Mutating a nanobody against a putative redox protein from Bacillota

A lysine on one of the target's helices stood out in the starting model, surrounded by nanobody side chains from the framework and all three CDR loops. The target was a putative redox protein from Bacillota. All structures and changes in binding described here were computed, and none was measured.

Target sequence: MKANLSWDGKMGFTATGDSGHAIKMDVSAEAGGSDSGVRPLELLLHALGGCSGADVASILRKMQQKVEKFSIELDGTRAEEHPKRITQVHMIFRVAGHDIDPERVRHAVELSLTKYCSVAASLNATITHEVIVE

Starting nanobody: QVKLQQSGGGLVQPGGSLRLSCAASESILPFAFMGWYRQAPGNQRELVATIFHDDATNYADSVKGRFTISRDNAKNTVYLQMNNLEPGDTAVYYCNLDEGDFAVDGEDYWGQGTQVTVSS

Predicted starting complex, target first:
Amino acid sequence: MKANLSWDGKMGFTATGDSGHAIKMDVSAEAGGSDSGVRPLELLLHALGGCSGADVASILRKMQQKVEKFSIELDGTRAEEHPKRITQVHMIFRVAGHDIDPERVRHAVELSLTKYCSVAASLNATITHEVIVE
Amino acid sequence: QVKLQQSGGGLVQPGGSLRLSCAASESILPFAFMGWYRQAPGNQRELVATIFHDDATNYADSVKGRFTISRDNAKNTVYLQMNNLEPGDTAVYYCNLDEGDFAVDGEDYWGQGTQVTVSS
Repeated sequence: MKANLSWDGKMGFTATGDSGHAIKMDVSAEAGGSDSGVRPLELLLHALGGCSGADVASILRKMQQKVEKFSIELDGTRAEEHPKRITQVHMIFRVAGHDIDPERVRHAVELSLTKYCSVAASLNATITHEVIVE
Repeated sequence: QVKLQQSGGGLVQPGGSLRLSCAASESILPFAFMGWYRQAPGNQRELVATIFHDDATNYADSVKGRFTISRDNAKNTVYLQMNNLEPGDTAVYYCNLDEGDFAVDGEDYWGQGTQVTVSS
């Protein structure tokens, strides 16, 4: 897989990958950027939520769960010393629908985070989760 | 590209049994989800059974206790054992292998279909 980043002349970049969809990244004006895009570290949380979320949605469909609403909250804890990496991510999976079985939702999340999510496997962070069926 | 070859269908009387096979041209280990679907004339294709990478299973309510999905990784084959068959089980059955790689554009593959007919 490949990616290409084009510099905006300050501290921002427009990135494209194999899918052909673009993302703008930038930093704050105080840091010398234009505040015109997502922050680079935010993309790790977006990628983790997006990858695991797609896994869970697909697994729940294959478990014949009638999901009507689905969201994921992520909270990343950072080290105090440089490079201030994300050391832990806590994830809250919220699922609502018709006759949802909470055990099947927990199973889907566990399958994703331990077996299928390549983003989770690529992060050097402890990932914890909880499931809320509403 | 993975190719799926199905076999094992046919005509059977109510209460009878059939075993469907779905042989893959390559290893099935890369697939997160393996399943059987069926489609009766005039109906939408419906999920019948799924086996996950960790060997957990799910079955449609209409087939629970009668059908069993399994796999043999050494033979690259997925099976559906169908017992106590009913006329309502009459359909074309399709196997599906799904990579489940949603971090990128993962692929899924379908077998050619196998007719199962339960006489009434």

Numbering ran sequentially along each chain, without an antibody scheme. The target's lysine, Lys62, met the binder's Phe33, Leu47, Thr50, Phe52, Asn58 and Asp98, with the aspartate supplying a salt bridge. The binder's CDR1 and CDR2 also reached target Tyr116, while CDR3 lay against target Ala54, Asp55 and Ser58. Each variant was built on the best nanobody so far, called the baseline, and compared with it.

T50S removed a methyl group from CDR2's Thr50, which had rested against target Lys62. For T50S, predicted binding to the target was lower, and the threonine stayed. Serine only grazed the lysine, and binder His53 lost its backbone hydrogen bond to target Tyr116 while gaining contact with target Lys115. Since serine keeps the hydroxyl, the methyl probably helped by covering the lysine's hydrocarbon stem.

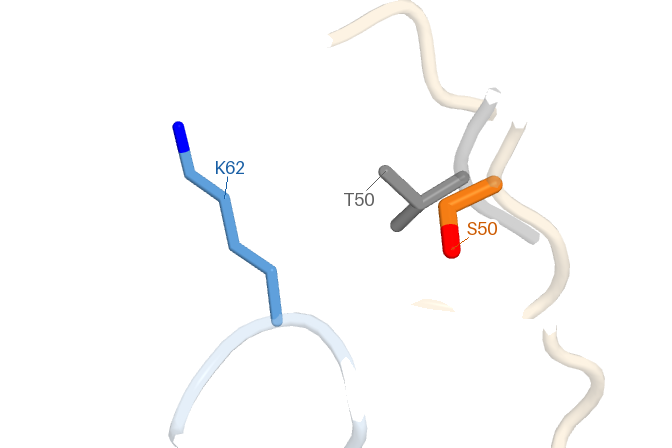
T50S beside target Lys62, with the old side chain in gray, the new one in orange and the target in blue. The close-ups each come from a single predicted structure, whose polar contacts are dashed; only those that persist from model to model count as bonds in the text.

N96S shortened Asn96, at the base of CDR3, which had made only glancing contact with target Lys62. The mutation was expected to weaken binding and was dropped. Serine had no lasting contact with the target. So small a change at the interface did not readily explain the result, though the asparagine may have supported the loop's shape.

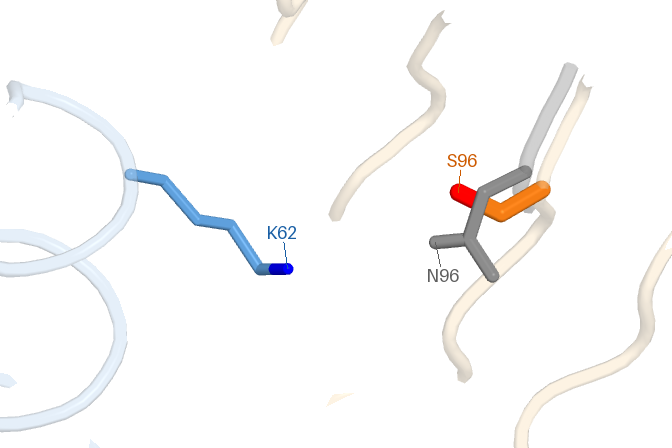
N96S near target Lys62.

F33I, D54R and F102W changed all three loops together. Binder Phe33 had lain against target Ile59, Lys62 and Tyr116; binder Asp54 had hydrogen-bonded to target His107 and touched Leu111; and binder Phe102 had covered target Ala54, Asp55 and Ser58. With these mutations in place, the modelled binder appeared to underperform the baseline, which was retained. The variant could not be placed reliably on the target, and the loss could not be assigned to any one mutation.

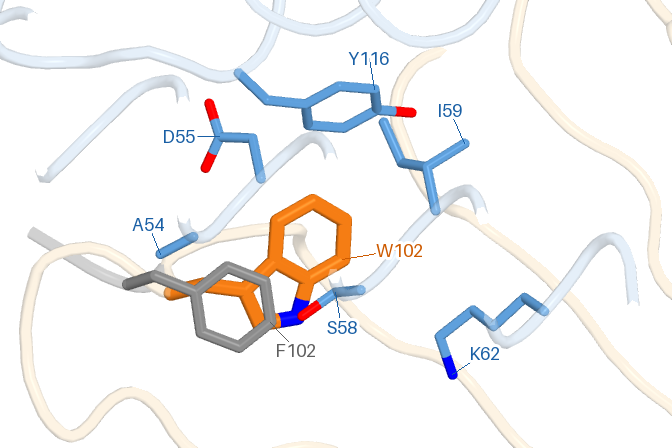
F102W with target Ala54, Asp55, Ser58, Ile59, Lys62 and Tyr116.

G100K put a long, positive side chain on CDR3's Gly100, which had just brushed target Asp55. Predicted binding after G100K was much weaker, so the glycine remained. The model settled on no dependable arrangement of the complex. A nearby opposite charge was evidently not enough, perhaps because the loop needed glycine's small size or backbone freedom.

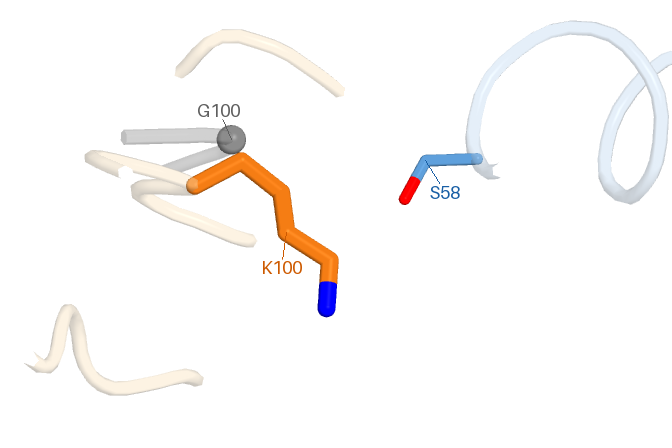
G100K near target Ser58.

G106N replaced another CDR3 glycine, one without consistent target contact. For the G106N variant, binding was predicted to improve, and it became the baseline. The asparagine also stayed clear of the target, so contacts did not explain the gain. An effect on the loop's conformation was one possibility.

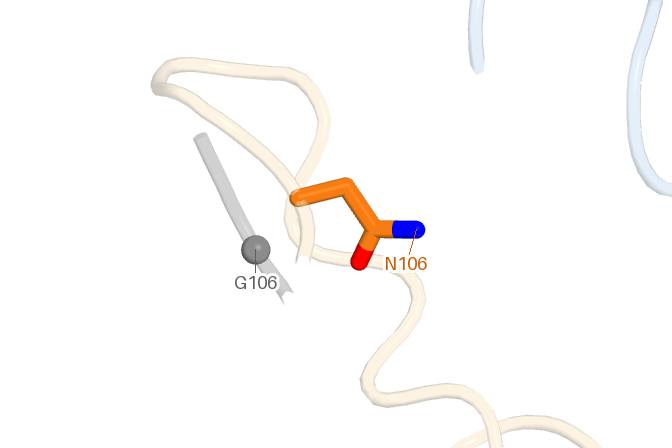
G106N, with no target residue near enough to be drawn.

F102G stripped away the CDR3 ring that had covered target Ala54, Asp55 and Ser58. For F102G, computed binding was far lower, and the mutation was discarded. The glycine backbone hydrogen-bonded to target Asp55, but binder Asp101 came close to that same negative charge, and binder Thr50 lost its packing against target Lys62. The new bond was probably poor compensation for lost packing and added repulsion.

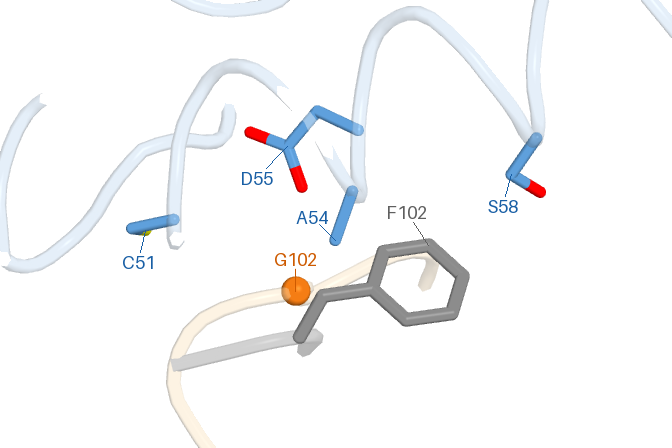
F102G with target Cys51, Ala54, Asp55 and Ser58.

A32L, D54L and F102W introduced larger or more hydrophobic side chains. Binder Ala32 had held target Tyr116 through packing and a backbone hydrogen bond, binder Asp54 had met target His107 and Leu111, and binder Phe102 had occupied the patch around target Asp55. The combination was expected to weaken binding greatly and was set aside. No trustworthy placement emerged from which to read contacts. Both variants containing F102W had fared poorly, but both also replaced binder Asp54, so the tryptophan could not be singled out.

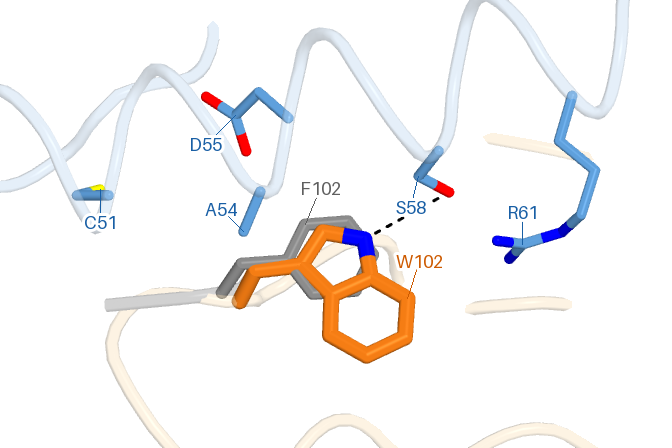
F102W with target Cys51, Ala54, Asp55, Ser58 and Arg61.

H53D placed an acid in CDR2, where His53 had leaned on target Tyr116 and bonded to it through the backbone. With H53D in place, the binder appeared in the prediction to roughly match the baseline, and the histidine was kept. The aspartate formed a salt bridge with target Lys115 and still touched and hydrogen-bonded to Tyr116, but binder Ala32 lost its backbone bond to that tyrosine. The gain and loss may have cancelled.

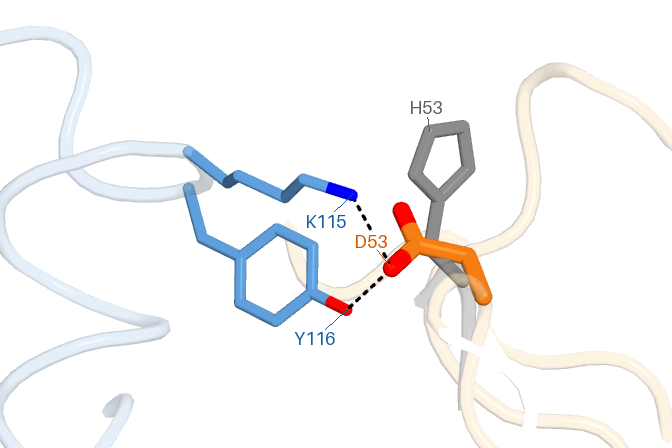
H53D beside target Lys115 and Tyr116.

F33Y, N58D and F102A were tried together. In this baseline, binder Phe33 touched target Ile59 and Lys62, and binder Phe102 held its usual patch. Binder Asn58 packed against target Met63 and hydrogen-bonded to the target's Gln64, Arg104 and Lys62 backbone. Modelled binding after these mutations was much weaker, and none was kept. The nanobody shifted, leaving its Tyr33 on target Tyr116, its Asp58 scarcely reaching target His107, and its Ala102 on target Ala54 alone. Losing the asparagine's bonds along with packing elsewhere could account for the drop, although the individual shares were unresolved.

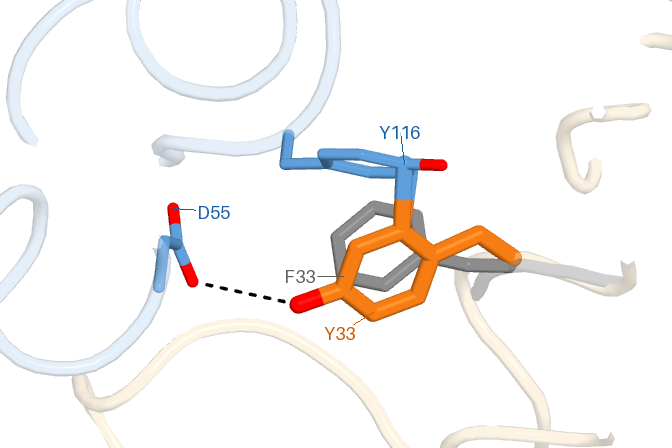
F33Y near target Asp55 and Tyr116, with the old binder superimposed on the new pose.

A32R, A56I and T57I enlarged residues in CDR1 and CDR2. Binder Ala32 had engaged target Tyr116, binder Ala56 had skimmed target His107, and binder Thr57 had no regular partner on the target. For this variant, binding was predicted to improve, and all three mutations joined G106N in the baseline. Binder Arg32 lay against target Tyr116 and hydrogen-bonded to its backbone, binder Ile56 covered target His107 and Leu111, and binder Ile57 remained out of contact. Binder Asp54 moved from target His107 and Leu111 to a salt bridge with Lys115 and a hydrogen bond with Tyr116. Better coverage of the target's leucine was a plausible benefit, but no mutation was tested alone.

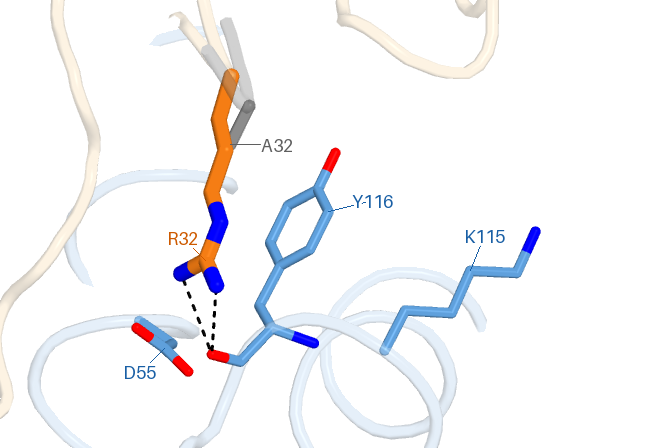
A32R with target Asp55, Lys115 and Tyr116.

N58G, G100L and D101L removed the asparagine that spanned target Lys62, Met63, Gln64 and Arg104, and put leucines into CDR3. There, binder Gly100 and Asp101 had only brushed target Asp55 and Ser118, respectively. For this combination, predicted binding was lower, and the baseline stood. Binder Leu100 reached target Ile59 and Tyr116, but binder Leu101 found no stable contact and Gly58 kept only faint ones. Binder Phe31 replaced Arg32 against target Tyr116. The added hydrophobic contact apparently did not make up for the lost polar bonds.

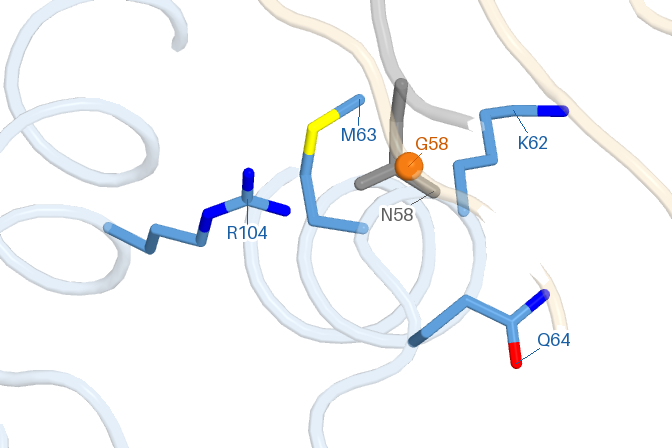
N58G with target Lys62, Met63, Gln64 and Arg104.

G100L was then made alone, at the glycine near target Asp55. It was expected to weaken binding and was not adopted. The leucine settled against target Lys62 and Tyr116, while binder Phe33 lost contact with target Ile59 and Tyr116, and binder Thr50 with target Lys62. Together with G100K, this suggested that a bulky side chain here disturbed more than it added.

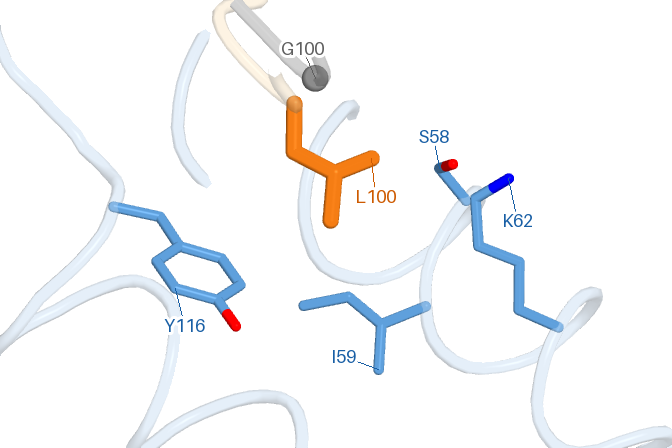
G100L with target Ser58, Ile59, Lys62 and Tyr116.

D54G removed the CDR2 carboxylate that now paired with target Lys115 and hydrogen-bonded to target Tyr116. With D54G in place, the modelled binder appeared to fall far short of the baseline, so the aspartate stayed. Glycine made no persistent target contact. Binder His53 took up contacts with both of those target residues, but binder Asn58 lost its bond to target Gln64. The aspartate probably mattered as a polar anchor, and glycine may also have loosened the turn.

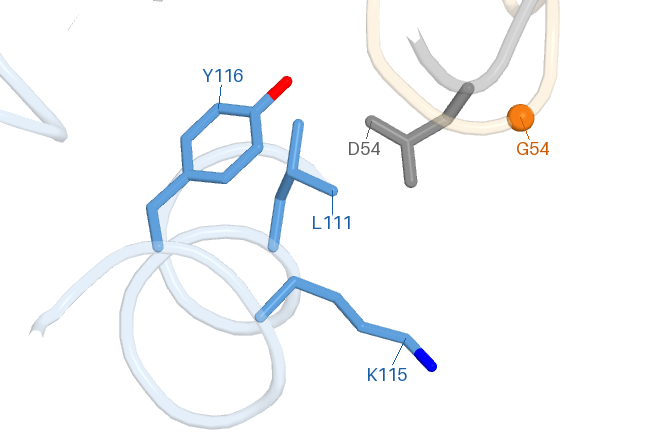
D54G with target Leu111, Lys115 and Tyr116.

F33A cut back the CDR1 ring that lay against target Ile59, Lys62 and Tyr116. Predicted binding after F33A was stronger, and this variant became the baseline. Alanine touched only target Lys62, but its neighbors rearranged: the backbones of binder Pro30 and Phe31 hydrogen-bonded to target Tyr116, and binder Arg32 exchanged its bond to that tyrosine's backbone for one to target Ser58. Removing the ring probably gave CDR1 room to fit better. Binder Asp54 lost its bonds to target Lys115 and Tyr116, suggesting that its value did not depend on those particular partners.

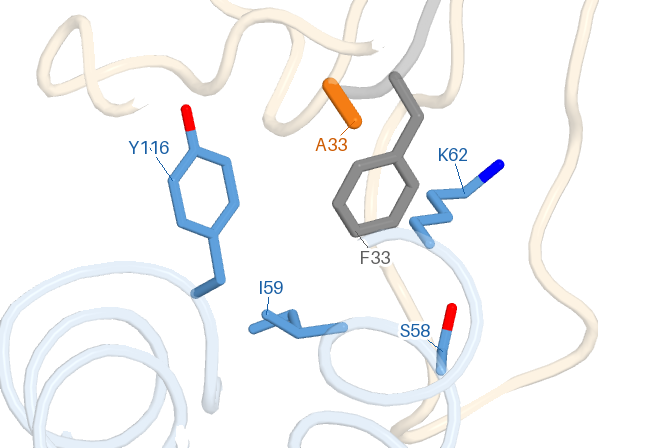
F33A with target Ser58, Ile59, Lys62 and Tyr116.

N58M put a nonpolar chain in place of the amide that bonded to the target's Gln64, Arg104 and Lys62 backbone and rested on Met63. For the N58M variant, binding was predicted to deteriorate, and the asparagine was retained. Methionine packed against target Met63 and Arg104 without those hydrogen bonds, and CDR1's recently gained bonds to target Tyr116 and Ser58 disappeared too. The position seemed to suit an amide, which can both donate and accept hydrogen bonds, consistent with the earlier variants carrying aspartate or glycine there.

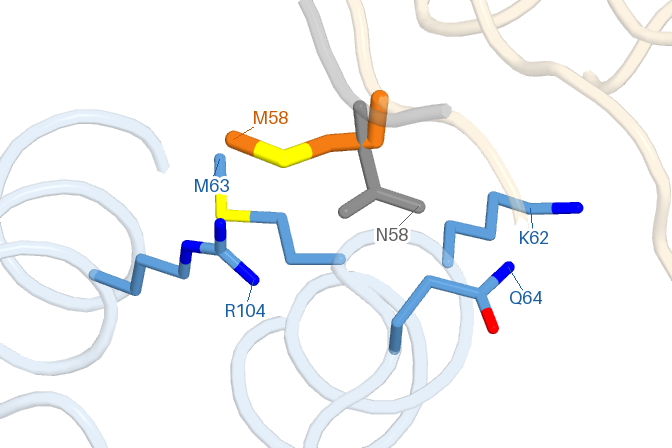
N58M with target Lys62, Met63, Gln64 and Arg104.

F31Y added a hydroxyl to CDR1's Phe31, which had bonded to target Tyr116 through its backbone. For F31Y, computed binding was lower, and the baseline was unchanged. The backbone bond survived and binder Phe102 gained contact with target Asp55, but binder Ala33 and Thr50 both came away from target Lys62. The hydroxyl found no target partner, so the cost was probably indirect, through looser packing around the lysine.

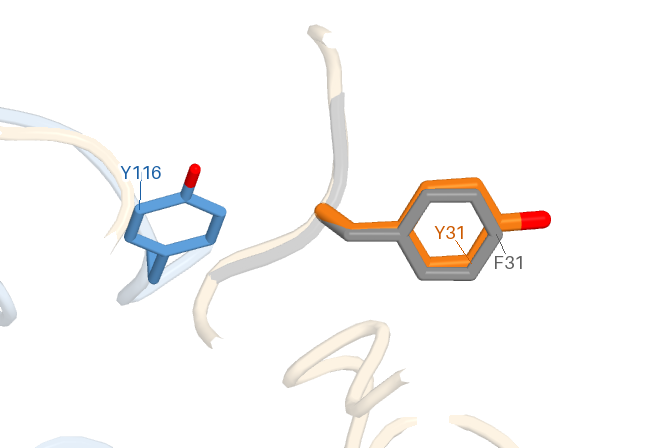
F31Y beside target Tyr116.

The best design overall carried A32R, F33A, A56I, T57I and G106N. It was predicted to bind far better than the starting nanobody, and its interface was modelled with confidence.

Final nanobody: QVKLQQSGGGLVQPGGSLRLSCAASESILPFRAMGWYRQAPGNQRELVATIFHDDIINYADSVKGRFTISRDNAKNTVYLQMNNLEPGDTAVYYCNLDEGDFAVDNEDYWGQGTQVTVSS

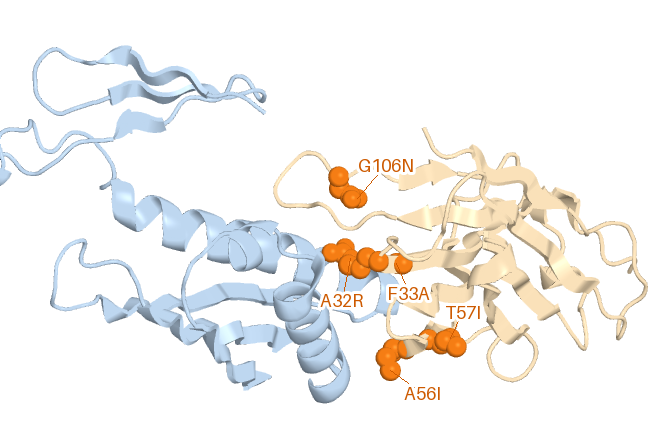
The final complex, with the target in pale blue, the binder in pale orange and the side chains that differ from the start as orange spheres.

The predictions favored a binder that enclosed target Lys62. In the final model, binder Ala33, Leu47, Thr50 and Phe52 packed around it, while binder Asp98 supplied the opposite charge and Tyr37 a hydrogen bond. Binder Phe52, never mutated, also spanned target Ile59, Met63, His107 and Leu111. Single mutations supported keeping threonine at binder position 50, aspartate at 54, asparagine at 58 and 96, and phenylalanine at 102.

In CDR1, the predictions favored a small residue at position 33 beside an arginine at 32, which ended in a salt bridge with target Asp55, while the preceding backbone bonded to target Tyr116. Binder Ile56 covered target His107, though it was tested only together with Arg32 and Ile57. Binder Asn106 helped without a direct contact. The changes to avoid, on these predictions, were bulk at binder position 100, a hydroxyl on the ring at 31, loss of the amide at 58, and especially removal of the side chain at 54 or 102.